Nanobody design against a Flavobacteriaceae acetyltransferase

The site on this target, a GNAT family acetyltransferase from Flavobacteriaceae, posed two chemical problems. Its arginine and lysine side chains are long, flexible and costly to strip of water, while its glycines offer a partner nothing but backbone. A nanobody (VHH) had to cover both kinds of surface at once. All structures and binding outcomes described here were computed, not measured.

Target sequence: MTINLLTTENITVEMENQMVKLFKQLNPGLQLNPLAKIMEKKNQLSLVYCQEGDQIIGMASMCTYNVFSGSKGIVEDVVVDTAYRGRGLGRQLMEKLLTIAEQKGLTEVLLFTGNHRQSAIRLYTKLGFEKSQSGMYRLKLDQN

Starting nanobody: EVQLVESGGGLVQAGGSLRLSCVASGIDVKDHALAWYRQPPGNERDWVATIEDENTYYADSVKGRFTVSRDNAKNTLYLQMNSLEPEDTATYYCWDQANNIWGQGTLVTVSS

Co-folded model of the target and the binder:
């Protein structure tokens, strides 16, 4: 079992198919962006994935950006195959993203998690995350 | 300081049952993802079972025979092992995901 960074040089059609299938285990009705769109250089995406043999069993993403106040990352789309949950794969994926954050010289990394997810909150706290004083406000722009 | 202390191991005949305990200090077991692993003699540690929030997960080799649970008042994680087989012989460890901390282990020997 290995955890790797997705690059434009290592993408295959089979990998994309598996990643789409993996994500749809959690939300089969969601229309997903194509992998080519999210891997565009301007998007500044770090996507890490976990393989057992040729099977992708987990993935996580971090988008990075620079503003006057710092170089920042936000973690998105942490997904572990239901058959492989409970084995610490989420922790390993997060550790890989945080290693990448350090290598990129980021000043902070953000994530959102449900307040009821106590195990995840404990893990994130041990990894160094703190609950923000700031709240999140969402405006939906693509209601059809 | 986070500590995990396993107990309840011993010698048991095939088909028998044992209940392992893991007493935690420095954490609340209700808030942590906790797991049992086992290391058969001369082999790597294998995942056995996990309790995380309201969910339990089991390796295929123990599903239906082993049950993971916890007692929040005693701050203790349990593994109930039924229908034991000689291949269940191993040192059993509890593990706290958030701290990546292991107990010292408790030996279970299943004889034919």
């Amino acid at each position: 079992m290995t955890i790797n960074l997705l690059t434009t040089e290592n993408i295959t059609v089979e990998m994309e198919n598996q990643m789409v299938k993996l994500f749809k285990q959690l939300n089969p009705g969601l229309q997903l962006n194509p992998l080519a769109k999210i891997m565009e250089k301007k998007n500044q995406l770090s996507l890490v994935y976990c393989q057992e043999g040729d099977q992708i069993i987990g993935m996580a993403s971090m988008c990075t950006y620079n503003v006057f106040s710092g170089s920042k990352g936000i973690v998105e789309d942490v997904v572990v195959d239901t058959a492989y949950r409970g084995r610490g794969l989420g922790r390993q994926l997060m550790e890989k993203l945080l290693t990448i954050a350090e290598q990129k010289g980021l000043t902070e990394v953000l994530l959102f998690t449900g307040n009821h997810r106590q195990s995840a909150i404990r893990l994130y706290t041990k990894l160094g995350f703190e609950k923000s004083q700031s709240g999140m406000y969402r405006l939906k722009l693509d209601q059809n | 300081e986070v500590q995990l202390v396993e107990s309840g191991g011993g010698l048991v005949q095939a088909g028998g049952s044992l209940r392992l305990s893991c007493v935690a200090s420095g954490i609340d077991v209700k808030d942590h993802a906790l797991a049992w692993y086992r290391q058969p003699p001369g082999n790597e540690r294998d995942w056995v079972a996990t309790i995380e929030d309201e969910n339990t997960y089991y390796a295929d080799s123990v599903k239906g025979r082993f049950t993971v649970s916890r007692d929040n008042a005693k701050n203790t994680l349990y593994l109930q092992m039924n229908s034991l087989e000689p291949e269940d012989t191993a040192t059993y460890y509890c593990w706290d995901q958030a701290n990546n901390i292991w107990g010292q282990g408790t030996l279970v020997t299943v004889s034919s």

Residues are numbered sequentially along each chain, not by an antibody scheme. In the starting model, binder Trp47, Thr50, Tyr57 and Trp95 lay against the target loop from Arg85 to Gly88. Other residues of the three binding loops, CDR1 to CDR3, met the target's helices at Arg91, Ser119, Arg122 and Lys126. Each trial introduced mutations into the template, the best binder up to that point.

Trial 1 was A33K+D53N. Binder Ala33 in CDR1 grazed target Ser119, and binder Asp53 in CDR2 hydrogen-bonded to that serine's side chain and backbone. Compared with the template, the pair was predicted to reduce affinity greatly. No reliable pose emerged, and the starting design was kept. A lysine may be unwelcome near so basic a surface, but its effect could not be separated from the loss of the aspartate.

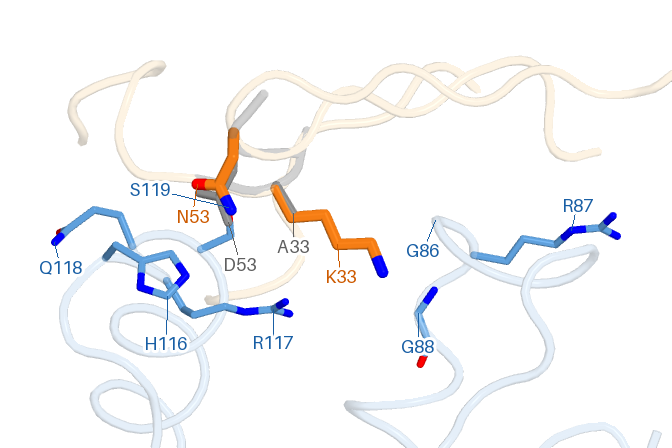
D53N+A33K laid onto the template's pose near target Gly86 and Ser119, with old side chains in gray, new ones in orange and target residues in blue. Here and below, any dashes link polar atoms that lie close in one sampled model; only those that persist from model to model count as bonds in the text.

Trial 2 was H32D+Q97E+N99D. In the binder, His32 of CDR1 rested on target Arg122, while in CDR3 Gln97 touched target Arg91 and Asn99 hydrogen-bonded to target Lys126. The mutations left the nanobody a stronger predicted binder, and the variant became the template. Binder Asp32 formed a salt bridge with target Arg122, and Asp99 formed bridges with target Arg122 and Lys126, although binder Asp31 lost its own bridge to the arginine. Binder Glu97 lay against target Gly88 and hydrogen-bonded through its backbone to target Arg91. Matching carboxylates to the basic helices probably explained the gain, though no single mutation could be credited.

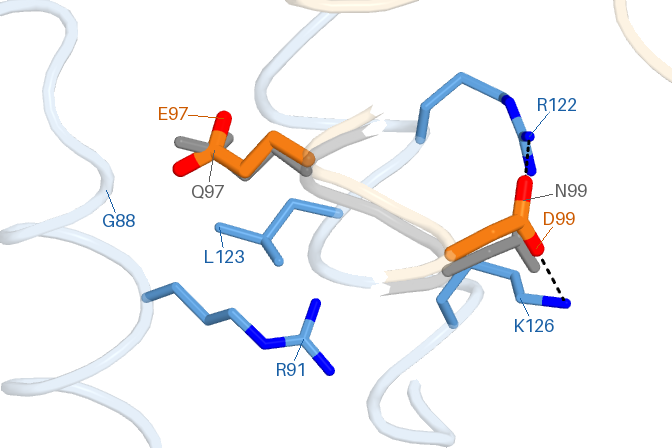
Q97E+N99D with target Gly88, Arg91, Arg122 and Lys126.

Trial 3 was A33L+T56L. Binder Ala33 had only a glancing contact with target Ser119, and Thr56 in CDR2 had no lasting contact. The pair was predicted to make the nanobody a tighter binder than the template, and both mutations were carried forward. Binder Leu33 just brushed target Gly86 and Ser119, while Leu56 found no steady partner. Framework Tyr37 gained a hydrogen bond to the backbone of target Arg87, but binder Asp32 and Glu52 lost their packing against target Arg122 and Ser119, respectively. The leucines' own contacts did not explain the gain, which may have come from a small shift in how the binder sat.

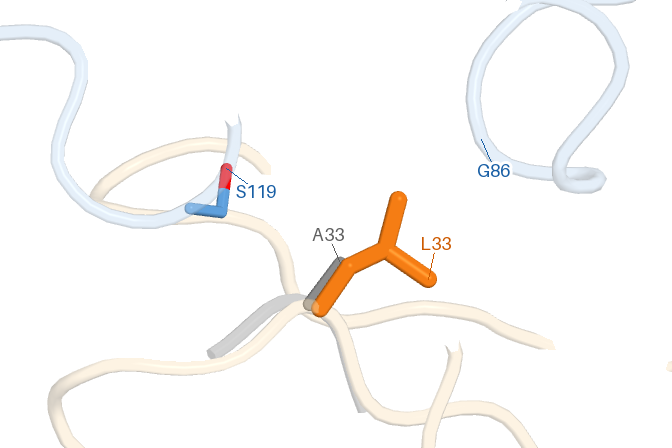
A33L with target Gly86 and Ser119.

Trial 4 was I27Y+D31T+E52Y. In CDR1, Ile27 skimmed target Arg122 and Asp31 lay against target Gln118 and Arg122. In CDR2, Glu52 hydrogen-bonded to target Ser119. The variant's modelled interaction lost much of its strength against the template, which stayed in place. The complex could not be modelled with confidence. Removing two acids beside a basic site, or crowding it with two aromatic rings, may have been responsible.

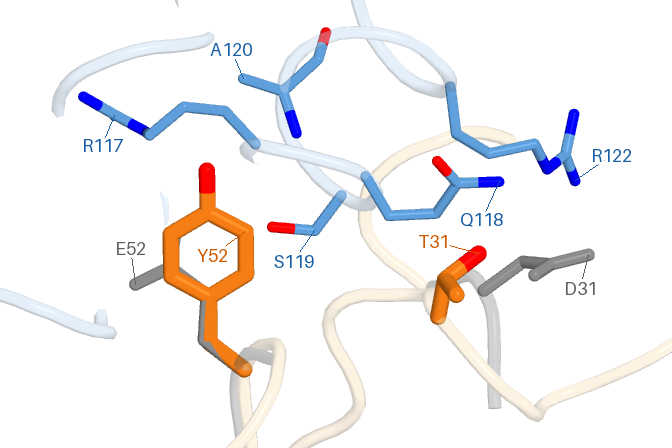
D31T+E52Y laid onto the template's pose near target Gln118, Ser119 and Arg122.

Trial 5 was Y57L+A98L. Binder Tyr57 in CDR2 covered target Arg85 and Gly86. Binder Ala98 in CDR3 sat against target Arg122, with its backbone hydrogen-bonded to target Arg91. With these mutations, the binder was predicted to hold the target far less firmly, and they were dropped. No dependable pose was found. A flat ring may suit arginine and exposed glycine backbone better than a branched leucine does, and the alanine may have had little room to grow.

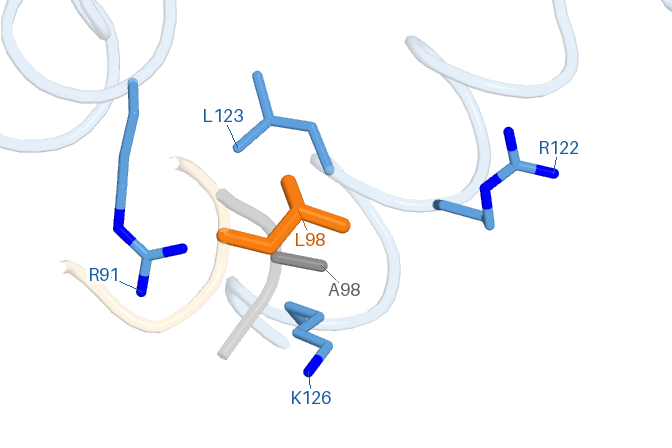
A98L with target Arg91, Arg122, Leu123 and Lys126.

Trial 6 was L33R+Y57L+A98P. Binder Leu33 lightly touched target Gly86 and Ser119, Tyr57 lay on target Arg85 and Gly86, and Ala98 met target Arg91 and Arg122. Compared with the template, the set was predicted to reduce affinity sharply. It gave no trustworthy pose and was discarded. Besides the loss of the ring, plausible causes were the added positive charge and the proline, which restricts the backbone and has no amide hydrogen to donate.

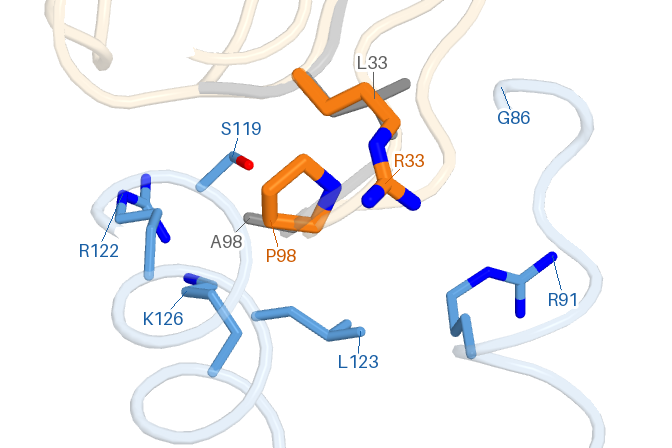
A98P+L33R with target Gly86, Arg91, Ser119 and Arg122.

Trial 7 was T50G+E52T, both in CDR2. Binder Thr50 touched target Gly86 and hydrogen-bonded to its backbone, while Glu52 hydrogen-bonded to target Ser119. The pair left the nanobody a stronger binder in the prediction and entered the template. Binder Gly50 scarcely reached target Gly86, and Thr52 settled against target Ser119. Framework Trp47 recovered its original packing on target Gly86 and its hydrogen bond to that residue's backbone. The backbone of binder Asp28 also bonded to target Arg122, while binder Asp53 lost its hydrogen bonds to target Ser119. Smaller side chains may have let the target loop sit closer to the tryptophan. Since an acid was removed, added negative charge was evidently not the only route to improvement.

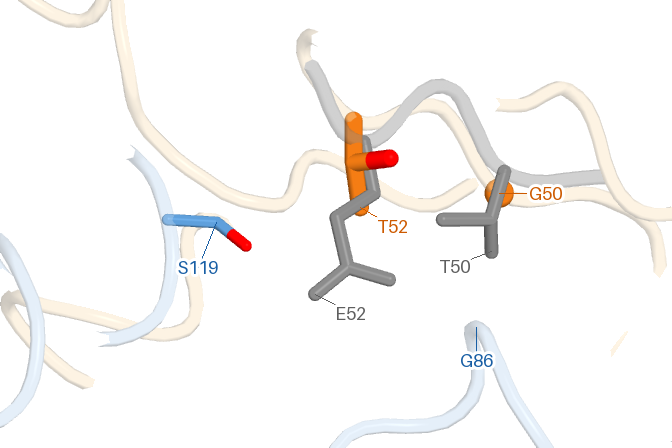
E52T+T50G with target Gly86 and Ser119.

Trial 8 was E97Y+N100D, both in CDR3. Binder Glu97 fitted among target Gly88, Arg91 and Leu123 and shared backbone-mediated hydrogen bonds with the arginine, which binder Asn100 also touched. The computed interaction lost a great deal of strength against the template, and the variant was set aside without a credible pose. Tyrosine may have been too bulky for that niche, although the aspartate could also have contributed.

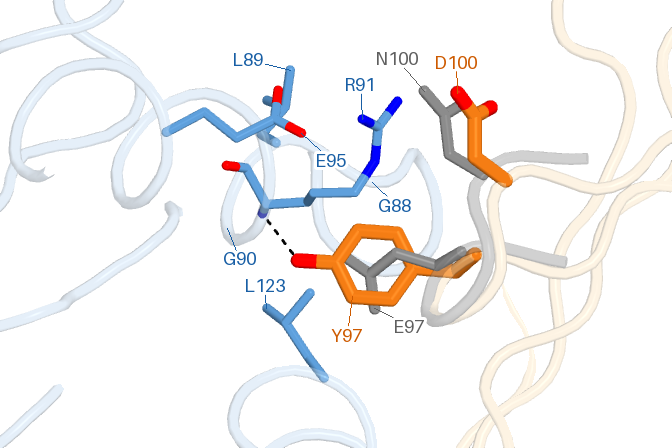
E97Y+N100D with target Gly88, Arg91, Glu95 and Leu123.

Trial 9 was D28K+A98W+D99Q. Binder Asp28 bonded through its backbone to target Arg122, Ala98 contacted target Arg91, Arg122 and Lys126, and Asp99 formed a salt bridge with that lysine. With these mutations, the binder was expected to hold the target much less firmly. Its placement was uncertain, and the template stood. The set removed two acids, added a base and put a large ring in place of a methyl group, any of which could have disturbed the fit to the basic helix.

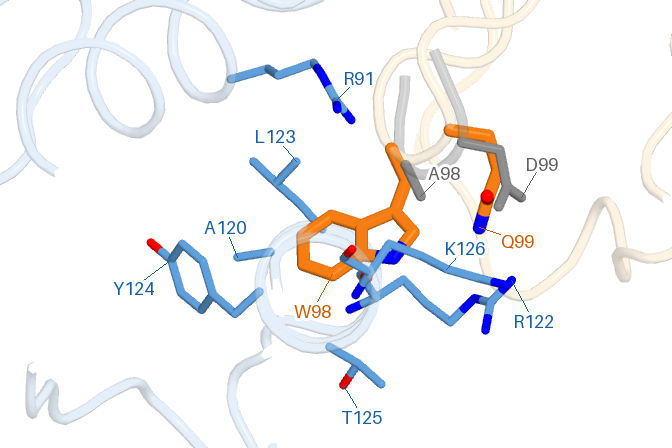
A98W+D99Q laid onto the template's pose near target Arg91, Arg122 and Lys126.

Trial 10 was L33S+N100D. In the current template, binder Leu33 rested on target Gly86 and binder Asn100 on target Arg91. The pair was predicted to reduce affinity greatly and was not kept. Binder Ser33 only grazed target Ser119, and Asp100 touched target Arg91 without forming a salt bridge. Binder Asp28 and Asp31 lost contacts with target Arg122, although Asp99 regained a bridge to it and Asp53 bonded again to target Ser119. Losing the leucine's nonpolar cover over the loop may have outweighed these polar gains. Placing an acid beside an arginine was not enough to pair them.

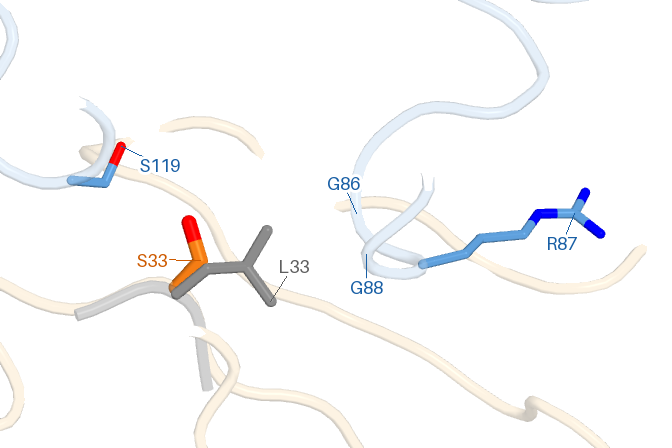
L33S with target Gly86, Arg87, Gly88 and Ser119.

Trial 11 was Y57Q+W95Q. Binder Tyr57 lay over target Arg85 and Gly86, and Trp95 in CDR3 lay over target Gly88. The mutations left the nanobody a far weaker predicted binder, so the template was unchanged. No convincing complex was obtained. Glycine exposes flat peptide backbone, which aromatic rings probably covered better than flexible, polar glutamines could.

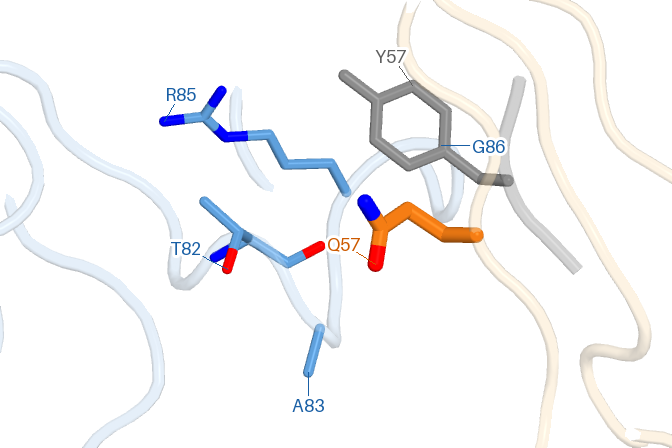
Y57Q with target Thr82, Ala83, Arg85 and Gly86.

Trial 12 was W95Q+A98W. Binder Trp95 touched target Gly88, and Ala98 sat among target Arg91, Arg122 and Lys126. Relative to the template, the pair was expected to make a much looser binder and was rejected. The pose was again unresolved. A tryptophan three residues along apparently could not replace the one removed and may itself have clashed, but neither mutation was tested alone.

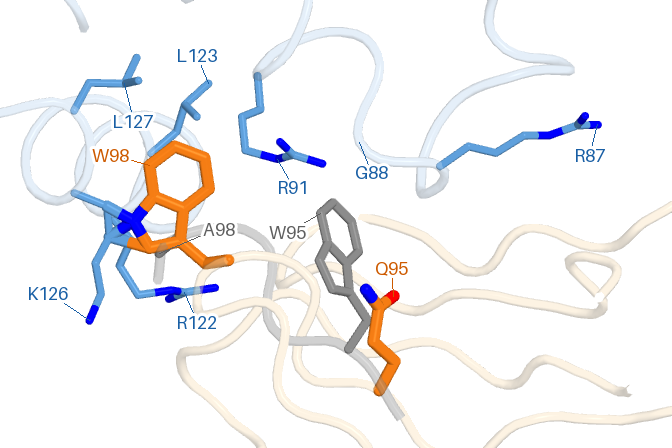
A98W+W95Q with target Gly88, Arg91, Arg122 and Lys126.

Trial 13 was D32Y+L33S+N100D. Binder Asp32 was salt-bridged to target Arg122, Leu33 touched target Gly86, and Asn100 touched target Arg91. The predicted interaction fell far below the strength of the template, which was retained. L33S+N100D had still given a defined pose in trial 10, but with D32Y added there was none. This suggested that the aspartate helped to seat the binder, or that the ring got in the way.

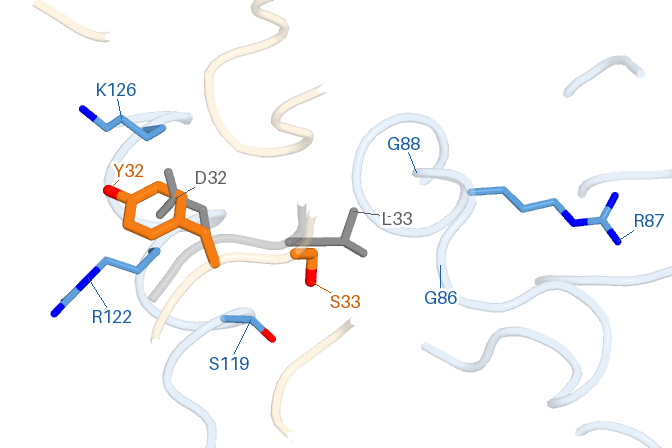
D32Y+L33S with target Gly86, Ser119, Arg122 and Lys126.

Trial 14 was D31E+T52S+Y57R. Binder Asp31 lay against target Gln118 and Arg122 and shared a backbone-to-backbone hydrogen bond with target Ser119. Binder Thr52 touched the same serine, and Tyr57 covered target Arg85 and Gly86. With these mutations, the binder was computed to hold the target far less firmly, and none was adopted. No reliable pose was available to explain why. Two changes were conservative, so suspicion fell mainly on an arginine replacing the ring next to target Arg85.

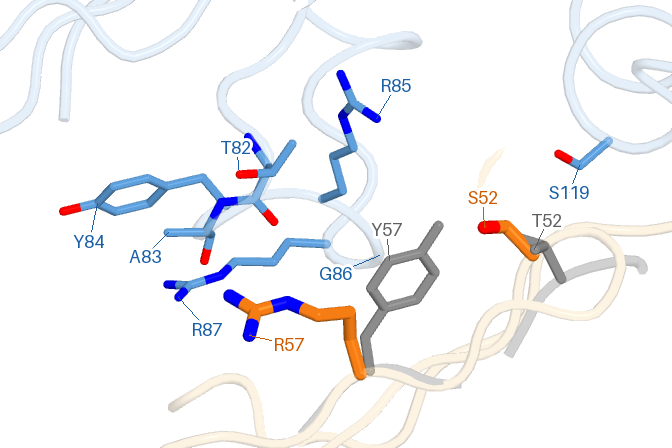
Y57R+T52S laid onto the template's pose near target Arg85, Gly86, Arg87 and Ser119.

Trial 15 was D31S+E54T+W95T. Binder Asp31 contacted target Gln118, Ser119 and Arg122, Glu54 in CDR2 just reached target His116, and Trp95 rested on target Gly88. Compared with the template, the set was predicted to reduce affinity severely. It could not be placed with confidence and was dropped. Loss of the tryptophan would fit trials 11 and 12, but two negative charges disappeared as well.

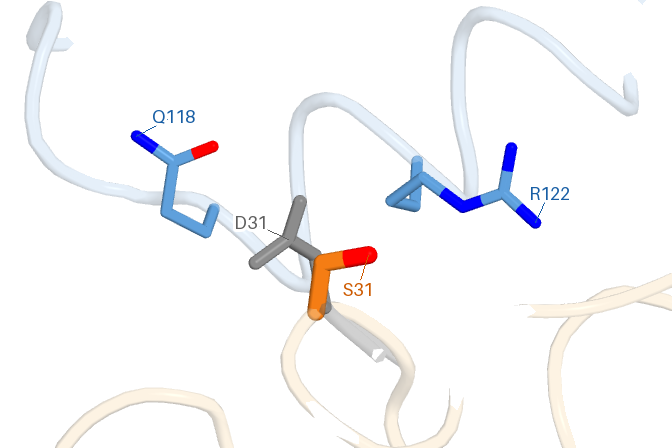
D31S laid onto the template's pose near target Gln118 and Arg122.

Trial 16 was D32Y+E97Q+D99N. Binder Asp32 and Asp99 formed salt bridges with target Arg122 and Lys126, respectively, and binder Glu97 sat among target Gly88, Arg91 and Leu123. The mutations left the nanobody a much weaker predicted binder and were not carried forward. Binder Gln97 kept the glutamate's contacts, but Tyr32 merely leaned on target Arg122, and Asn99 offered target Lys126 a hydrogen bond in place of an ion pair. Binder Asp28 lost its bond to target Arg122, while Asp31 regained a bridge to that arginine and Asp53 its bonds to target Ser119. With so much packing preserved, lost charge was the likeliest cause, in agreement with trial 2.

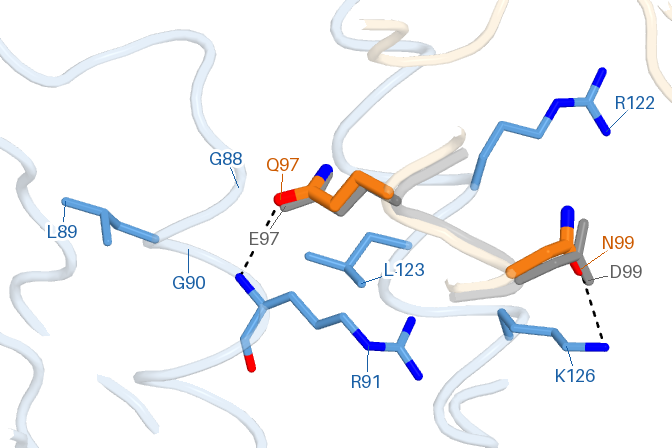
E97Q+D99N with target Gly88, Arg91, Arg122, Leu123 and Lys126.

The best design overall was the template from trial 7, carrying H32D+A33L+T50G+E52T+T56L+Q97E+N99D. It was predicted to bind far better than the starting nanobody, with moderate confidence in the modelled interface.

Final sequence: EVQLVESGGGLVQAGGSLRLSCVASGIDVKDDLLAWYRQPPGNERDWVAGITDENLYYADSVKGRFTVSRDNAKNTLYLQMNSLEPEDTATYYCWDEADNIWGQGTLVTVSS

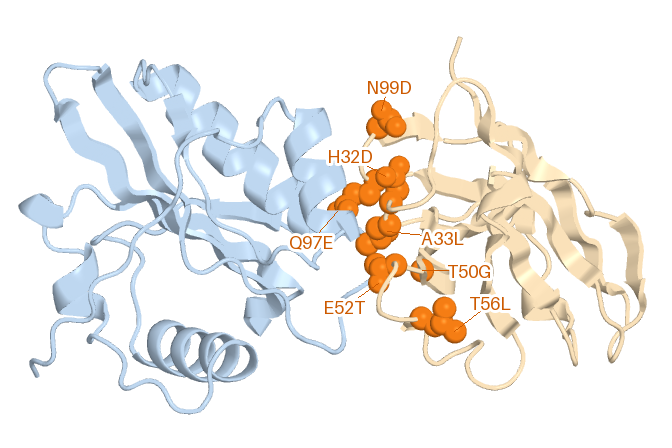
The final complex, with the target in pale blue, the binder in pale orange and side chains that differ from the start as orange spheres.

Against the target's helices, the predictions favored well-placed acids: binder Asp32 for target Arg122, Asp99 for target Lys126, and Glu97 beside target Arg91. Against the glycine-rich loop, they favored keeping the binder's aromatic Tyr37, Trp47, Tyr57 and Trp95, together with nonpolar Leu33. Small residues suited binder positions 50, 52 and 98. The predictions disfavored variants that added lysine or arginine at the interface, neutralized the salt-bridging aspartates, removed the rings at binder positions 57 or 95, or replaced binder Asp31, Ala98 or Asn100. Because mutations always came in groups, these preferences are firmer as a pattern than at any single position.